Antibody mutations against a Streptomyces monooxygenase

An arginine on a helix, flanked by small glycine and alanine residues, marks this site on an antibiotic biosynthesis monooxygenase from an unclassified Streptomyces. The binder is an antibody Fv. All structures and outcomes here are a model's predictions, plausible but untested by experiment.

Target: MSDDGTYWSSASWQVTEGKADEFIARWTDFLNWTNETTDGVLSGRLVRDAGDPHHFLSFGSWRDADAIDAWRADPQFAVHFGACRAVCEDVRAASYEVVVSG

Starting antibody: VH: QVQLQQSGTELKKPGASVKISCKATGYLSPHDAMEWIKQRPGHGLEWIGEIFPQKGRTNYNENFKGKATFTANTSSNTVYMQLSSLTSEDSAVYYCARHDIITDKRYWGQGTLVTVSA VL: DIVMTQSQKFMSTSVGDRVSVTCKASQNVYELLAWYQEKPGQSPKTLIYSVSKRFSGVPDRFTGSASGTDFTLTITNVQSEDLAEYFCQQQVSIPFTFGGGTKLEIK

The two are predicted to dock like this:
């Protein structure tokens, strides 16, 4: 349950109509690469918008902010993130710090 | 509407160093890389390297290690490139670019002319 | 280093024509390919990113495409303001190398 860190990555993905299954497969590959090779990742989630089947949010929980920065600086990040982006109309992402936990 | 403002033209002698700046409007996020690109007359574009300003993380083209050094001042959204031990081969226009690694978009600065002559 | 080759250094065309600028990567660059336009006296500007996505404000007469490691920037209905040098760039691995450029001349 409980590998929640203080630092989070998140992205909003507007997937091209008809490409949702392909996006999920590409994001799964991205998660697998992240888990296998990236120091400091604690967990990852991809969730689908209940009101728009082509809109997704992804979340990563991280040990510290430096781990997020190192992840994004890895050349393989560009490859995996780019593969996901290629089947999207739009993507937005940011880094977050937890300010409330329950 | 993202704008990058680079410092002005530099005239230097061989053996000197130069430090040029690039200021971004708005906030530089952890996923913004600030890049430097060299353009010599009659040559194409050469990628020098990048800095992620939030933590100062850098990546250099191997051909520019020892020549170029990047630093950042995050409170002013400004990055710097210092070129050392200048020679005539360093005479070029130097561009900075803001690379949003999430969207893969690049926004280019206006360029800074550096001229090295005896 | 990944070598990006633009085999045509100069191209000449006329207003209203269709022209294609080509770029070949020495290895797989996936979707991580951009096209830039440098007009005389101006800095480079992004036209296309992620192979085929148009940058904000770029007319739809500019399109990008790929076949394997061969990349194409196509300009339809060429206009006089399209006089420029066009560069490709790979964004897969450092150094993020550029093609040598293609100067488009408008008659």
């Amino acid at each position: 349950m409980s590998d929640d860190g203080t630092y989070w990555s998140s992205a909003s993905w507007q997937v091209t109509e008809g490409k949702a299954d392909e996006f999920i497969a590409r994001w799964t590959d991205f998660l697998n690469w992240t888990n296998e090779t990236t120091d400091g990742v604690l967990s990852g989630r991809l969730v689908r918008d209940a009101g728009d089947p082509h809109h997704f949010l992804s979340f990563g929980s991280w040990r510290d902010a430096d781990a997020i920065d190192a992840w994004r600086a890895d050349p393989q990040f560009a490859v995996h993130f780019g593969a996901c982006r290629a089947v999207c109309e739009d993507v937005r992402a940011a880094s977050y710090e937890v300010v409330v936990s329950g | 509407q993202v704008q990058l403002q680079q410092s002005g033209t530099e005239l230097k002698k061989p053996g000197a160093s130069v430090k040029i700046s690039c200021k971004a409007t708005g906030y530089l996020s952890p996923h913004d890389a600030m890049e430097w690109i060299k353009q010599r007359p009659g040559h194409g574009l050469e990628w020098i390297g990048e800095i992620f300003p939030q933590k100062g993380r850098t990546n250099y083209n191997e051909n520019f290690k020892g020549k170029a050094t990047f630093t950042a001042n995050t409170s002013s959204n400004t990055v710097y490139m210092q070129l050392s031990s200048l020679t005539s081969e360093d005479s070029a226009v130097y561009y900075c670019a803001r690379h949003d690694i999430i969207t893969d978009k690049r926004y280019w600065g206006q360029g800074t002319l550096v001229t090295v002559s005896a | 280093d990944i070598v990006m080759t633009q085999s045509q250094k100069f191209m000449s065309t006329s207003v209203g024509d269709r022209v294609s600028v080509t770029c070949k990567a020495s290895q797989n660059v996936y979707e991580l390919l951009a096209w830039y336009q440098e007009k005389p006296g101006q800095s480079p500007k992004t036209l296309i990113y992620s192979v085929s996505k148009r940058f904000s404000g770029v007319p739809d007469r500019f399109t990008g495409s790929a076949s394997g490691t061969d990349f194409t920037l196509t300009i339809t209905n060429v206009q006089s303001e399209d006089l420029a040098e066009y560069f490709c760039q790979q964004q897969v691995s450092i150094p993020f190398t550029f093609g040598g450029g293609t100067k488009l001349e408008i008659k």

Numbering runs sequentially along each chain. Antibody residues are marked heavy or light, and all others belong to the target. Each variant is made from, and compared with, the baseline: the best design so far.

1. Which way does heavy His31Ile + light Leu32Ile move predicted binding? Downward. Heavy Ile31, in CDR-H1, rests against Arg72 as the histidine does. In CDR-L1, light Ile32 keeps Val79 but trades Ala78 for Gly82. These modest shifts do not explain the decline.

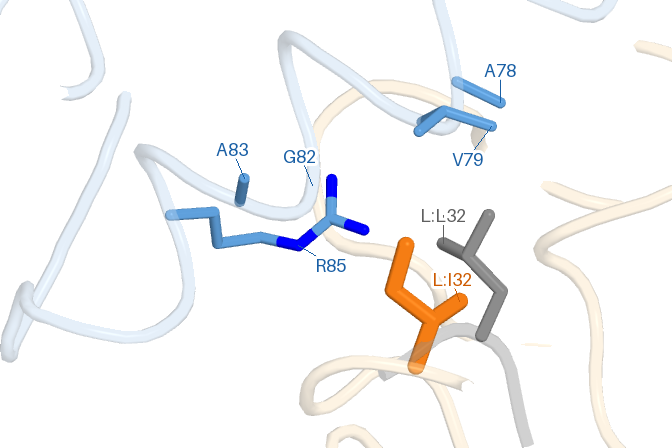
Light Leu32Ile near Ala78, Val79 and Gly82, with the old side chain gray, the new one orange and target residues blue. These views use one predicted model apiece and draw its polar contacts as dashes; only those that persist from model to model count as bonds in the text.

2. Does heavy Thr103Glu + light Leu32Phe do anything to predicted binding? Yes, it weakens it greatly. The model finds no reliable placement for the antibody. Heavy Thr103, in CDR-H3, only grazes the target, while light Leu32 lies against Ala78 and Val79, where a rigid ring might not fit.

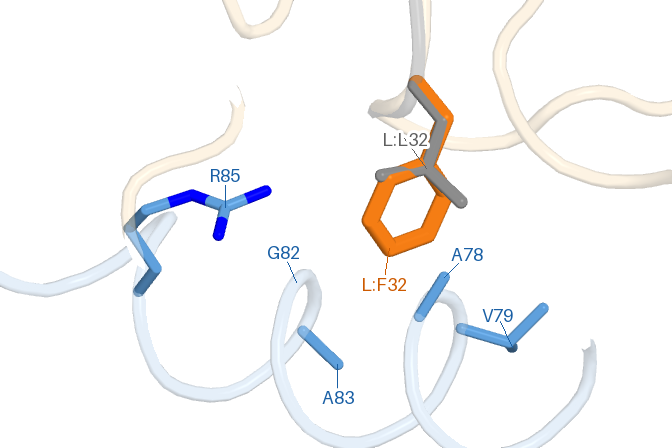
Light Leu32Phe, laid onto the baseline pose, near Ala78, Val79 and Gly82.

3. Is heavy His31Phe + light Leu32Asn expected to help or hinder binding? It hinders. Heavy Phe31 reaches beyond Arg72 to Ala93 and Ala94, but light Asn32 scarcely meets the helix, and light Ser50 loses its hydrogen bond to Arg85. The light-chain losses may outweigh the ring's gain.

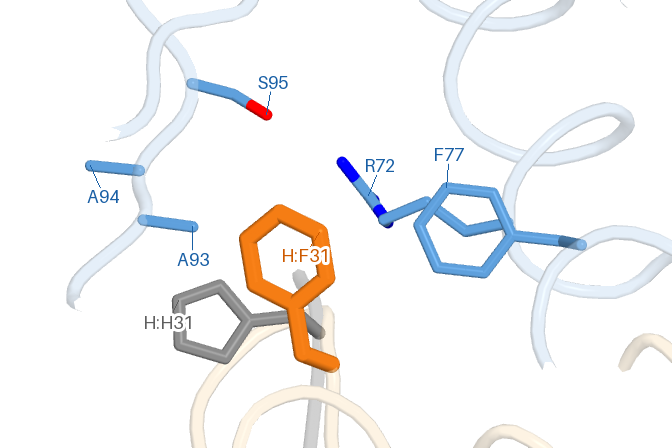
Heavy His31Phe near Arg72, Ala93 and Ala94.

4. In which direction does heavy Asn59Trp + light Gln91Phe shift predicted binding? It stays about level. In CDR-H2, heavy Trp59 turns a glancing contact into a hydrogen bond to the Ala73 backbone and covers Asp74 and Pro75. Light Phe91, in CDR-L3, remains peripheral. Light-chain contacts with Ala78, Val79 and Arg85 are lost, perhaps cancelling the gain. The baseline stays.

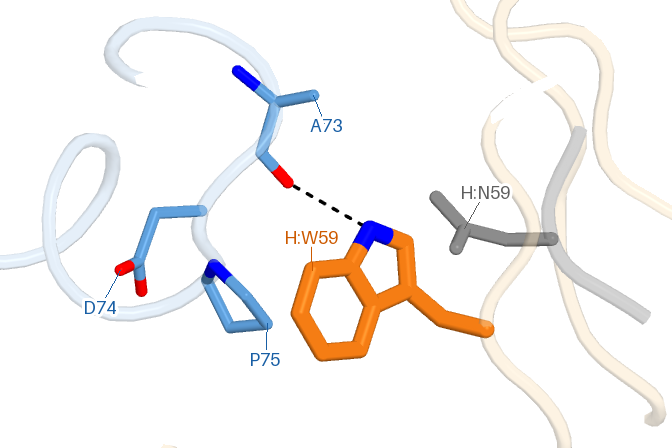
Heavy Asn59Trp near Ala73, Asp74 and Pro75.

5. Does heavy Pro30His + heavy Asp104Trp affect modelled binding? Yes, it weakens it sharply. Heavy His30 gains a hydrogen bond to Asp69. Heavy Trp104, in CDR-H3, gives up the aspartate's salt bridge with Arg85 and leans on Gly82, while light Ser50 also releases Arg85. A large ring may obstruct access to that arginine.

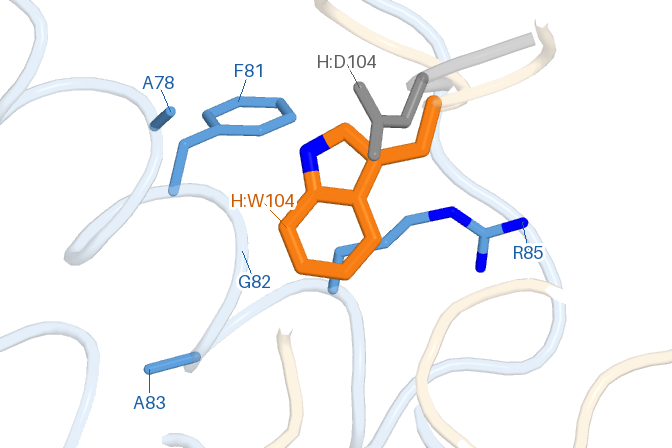
Heavy Asp104Trp near Gly82 and Arg85.

6. What is the predicted verdict on heavy Lys55His + heavy Asp104Gly + light Ser50Gln? A help. Heavy Gly104 gives up the Arg85 salt bridge, but the longer light Gln50, in CDR-L2, keeps the serine's hydrogen bond to Arg85, adds one to the Gly82 backbone and lies along Arg85 and Ala86. Glycine may make room for it. In CDR-H2, heavy His55 settles against Asp69, and heavy Arg57 takes over the lysine's salt bridge with Asp66. All three mutations enter the baseline.

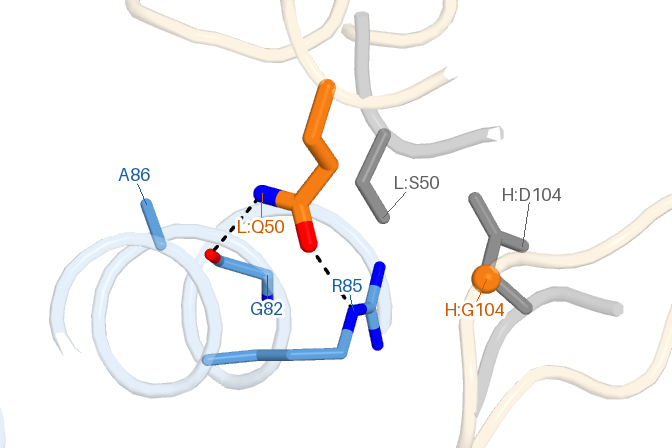
Light Ser50Gln and heavy Asp104Gly near Gly82, Arg85 and Ala86.

7. Does predicted binding rise or fall with light Leu32Glu + light Lys53Asn? It rises. Light Glu32 leaves Val79, stays against Gly82 and forms a salt bridge with Arg85, plausibly restoring the charge partner that the arginine lacks. Light Asn53 drops the lysine's hydrogen bond to the Cys88 backbone, while light Tyr30 settles across Gly82, Ala83 and Ala86. Both mutations join the baseline.

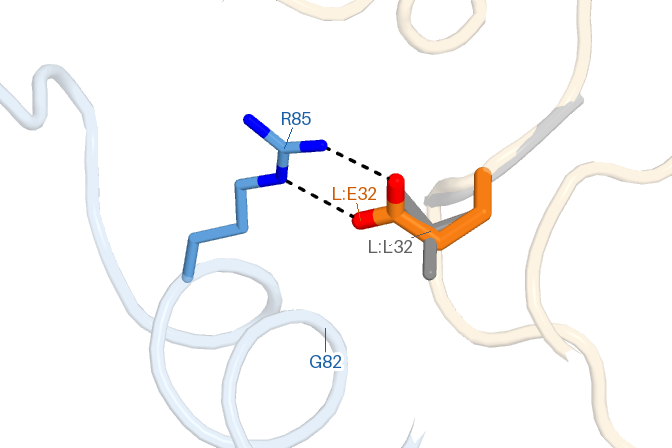
Light Leu32Glu near Gly82 and Arg85, with the earlier antibody laid onto the new pose.

8. Does light Tyr30Lys + light Glu32Tyr + light Ile94Tyr change predicted binding? Yes, it weakens it considerably. Light Lys30 has no lasting contact where the tyrosine covers the helix. Light Tyr32 hydrogen-bonds to the Val79 and Ala83 backbones but forfeits the Arg85 salt bridge. Light Tyr94, in CDR-L3, still meets Pro75. The new bonds seem a poor exchange for the lost ring contact and charge pair.

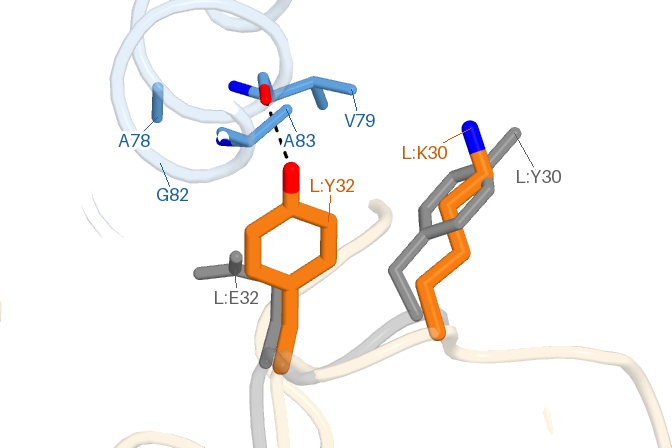
Light Glu32Tyr and light Tyr30Lys near Val79, Gly82 and Ala83, with the earlier antibody laid onto the new pose.

9. Is heavy Phe52Trp + light Ile94Leu a predicted help or hindrance? A major hindrance. The two positions keep their respective partners, Ala73 and Pro75. However, heavy Arg57 leaves Ala73, and heavy Asn59 loses both Pro75 and its hydrogen bond to the Ala73 backbone. The larger ring may displace its CDR-H2 neighbours.

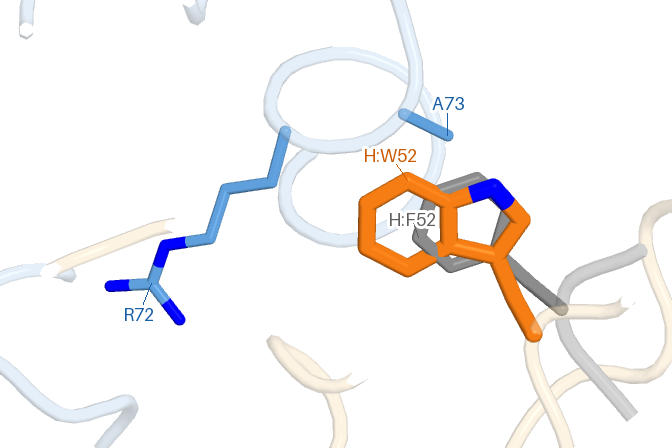
Heavy Phe52Trp near Arg72 and Ala73.

10. Where does heavy His55Lys + heavy Ile101Val take predicted binding? Steeply downward. Heavy Lys55 keeps Asp69 and regains the Asp66 salt bridge. In CDR-H3, the shorter heavy Val101 keeps Phe77 and bonds to Arg85 through its backbone, but loses Arg72. Light Tyr30 also leaves its helix patch, so lost packing may outweigh the polar gains.

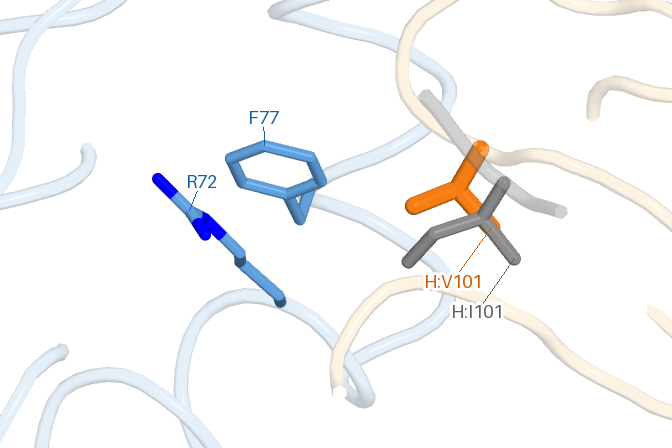
Heavy Ile101Val near Arg72 and Phe77.

11. Does heavy Pro30Arg + light Ile94Tyr matter to modelled binding? Yes, it weakens it. Heavy Arg30 forms a salt bridge with Asp69, which the proline only brushes, and light Tyr94 retains Pro75. The contacts offer no clear reason for the drop.

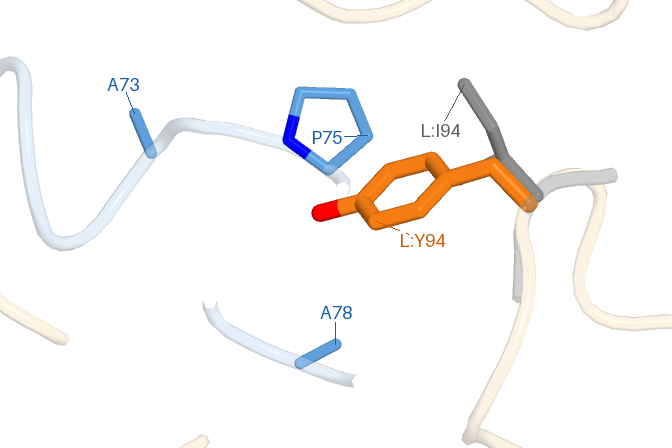
Light Ile94Tyr near Ala73, Pro75 and Ala78.

12. Should we expect heavy Phe52Tyr + heavy Asn59Val + heavy Thr103Gln to help or hinder binding? It hinders markedly. Heavy Tyr52 stays on Ala73, and heavy Gln103 gains a hydrogen bond to the Val91 backbone. Heavy Val59, lacking a side-chain donor, loses the Ala73 hydrogen bond and the Pro75 contact. Light Tyr30 slides toward Val79, possibly adding to the cost.

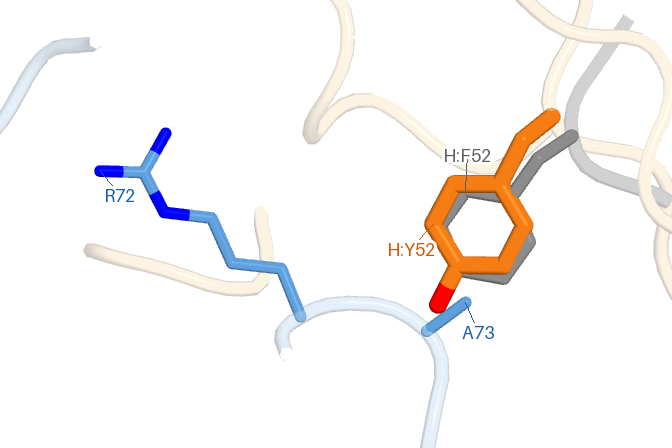
Heavy Phe52Tyr near Arg72 and Ala73.

13. Which way does predicted binding go with heavy Ile102Trp + heavy Gly104Glu + light Ile94Trp? Far downward. No dependable pose emerges, so the new contacts are unknown. In the baseline, heavy Ile102 nestles against Phe81 and Ala93, heavy Gly104 lies near Arg85, and light Ile94 meets Pro75. Enlarging them together may overcrowd the interface.

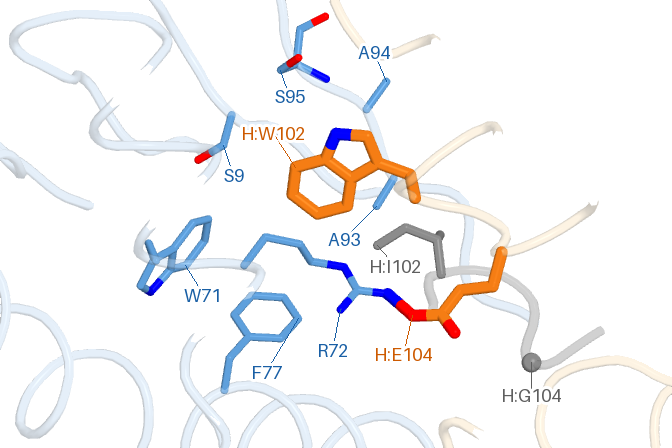
Heavy Ile102Trp and heavy Gly104Glu near Arg72, Phe77 and Ala93.

14. Does heavy Ile101Gln + heavy Ile102Tyr alter predicted binding? Yes, it weakens it substantially. Heavy Gln101 keeps Phe77 but swaps packing against Arg72 for a hydrogen bond to its backbone. Heavy Tyr102 keeps the isoleucine's partners, adds Phe77 and hydrogen-bonds to Arg72. Light Tyr30 loses its patch. Polar groups may be costly to bury beside the target's phenylalanines.

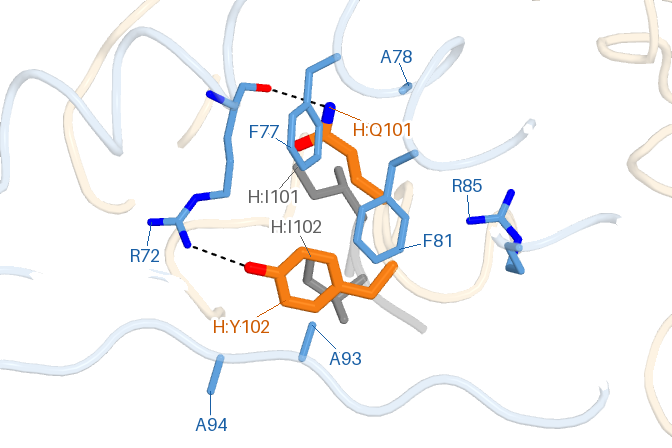
Heavy Ile102Tyr and heavy Ile101Gln near Arg72, Phe77 and Phe81.

15. What is the model's verdict on heavy His55Tyr + heavy Ile102Tyr for binding? A hindrance. Heavy Tyr55 meets Asp69 as the histidine does. Heavy Tyr102 again extends to Arg72 and Phe77, and light Tyr30 again comes away. The milder decline hints that heavy Ile101Gln adds to the previous loss, though the variants also differ at heavy position 55.

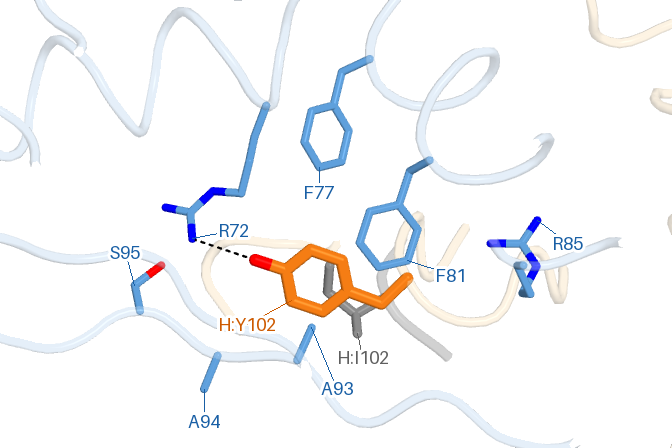
Heavy Ile102Tyr near Arg72, Phe77, Phe81 and Ala93.

16. Does heavy Arg57Lys + heavy Ile102Val + light Val92Thr send predicted binding up or down? A long way down. Heavy Lys57 preserves the Asp66 salt bridge, and heavy Val102 keeps Phe81 and Ala93 while adding Val91 and Arg92. In CDR-L3, light Thr92 trades Val79 for a backbone hydrogen bond to Gln76, and light Tyr30 loses its patch. The light chain's looser hold on the helix may be responsible.

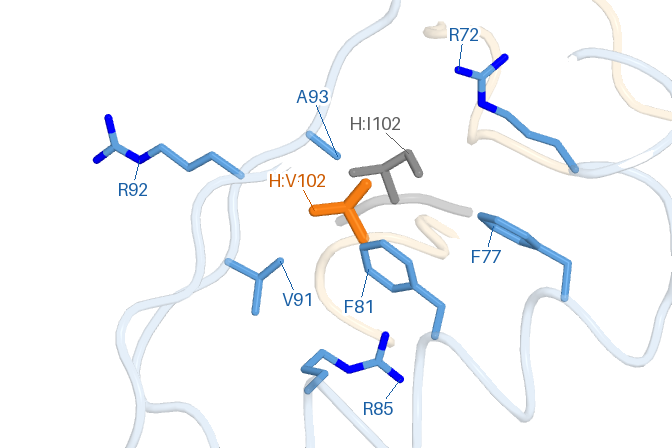
Heavy Ile102Val near Phe81, Val91, Arg92 and Ala93.

17. Does heavy Ile102Val + heavy Gly104Tyr + light Gln91Trp have any effect on predicted binding? Yes, it weakens it severely. Heavy Val102 keeps Phe81 and Ala93 but loses the backbone hydrogen bond to Arg85. Heavy Tyr104 presses on Gly82, light Trp91 finds no stable partner, and light Tyr30 is dislodged. Bulk at heavy position 104 again appears unwelcome.

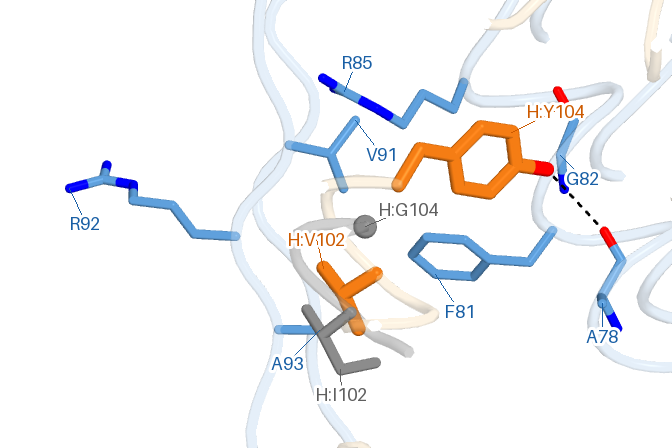
Heavy Ile102Val and heavy Gly104Tyr near Phe81, Gly82 and Arg85.

The best design is variant 7, carrying heavy Lys55His + heavy Asp104Gly + light Leu32Glu + light Ser50Gln + light Lys53Asn. Its modelled interface is confident, and it is predicted to bind far better than the starting antibody.

Final antibody: VH: QVQLQQSGTELKKPGASVKISCKATGYLSPHDAMEWIKQRPGHGLEWIGEIFPQHGRTNYNENFKGKATFTANTSSNTVYMQLSSLTSEDSAVYYCARHDIITGKRYWGQGTLVTVSA VL: DIVMTQSQKFMSTSVGDRVSVTCKASQNVYEELAWYQEKPGQSPKTLIYQVSNRFSGVPDRFTGSASGTDFTLTITNVQSEDLAEYFCQQQVSIPFTFGGGTKLEIK

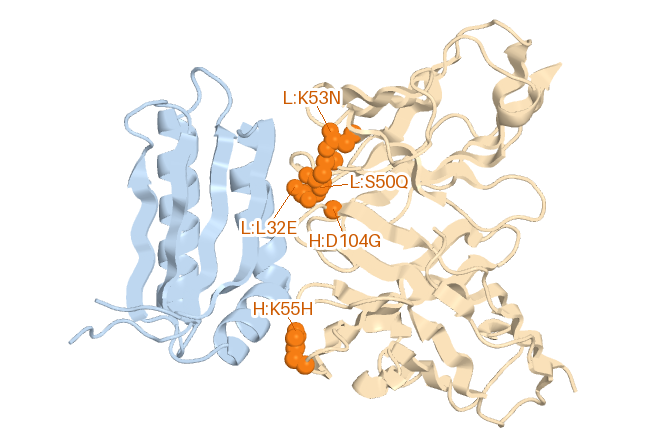
The final complex, with the target pale blue, the antibody pale orange and side chains that differ from the start as orange spheres.

No mutation is tested alone, so preferences at individual positions are inferences. The predictions favor surrounding Arg85 with an acid at light 32, a glutamine at light 50 and the backbone of heavy 102, with glycine leaving room at heavy 104. They favor light Tyr30 across Gly82, Ala83 and Ala86, and isoleucines at heavy 101 and 102 against Arg72, Phe77, Phe81 and Ala93.

Toward the other end of the site, they favor a positive heavy Arg57 for Asp66, heavy His55 against Asp69, heavy Phe52 against Ala73 and a hydrogen-bond donor at heavy 59 for the Ala73 backbone. Branched hydrophobic side chains at light 92 and 94 cover Val79 and Pro75.

The predictions argue against aromatic rings at light 32 or heavy 104, against replacing either CDR-H3 isoleucine, and against gaining a polar contact at the expense of light Tyr30's hold on the helix.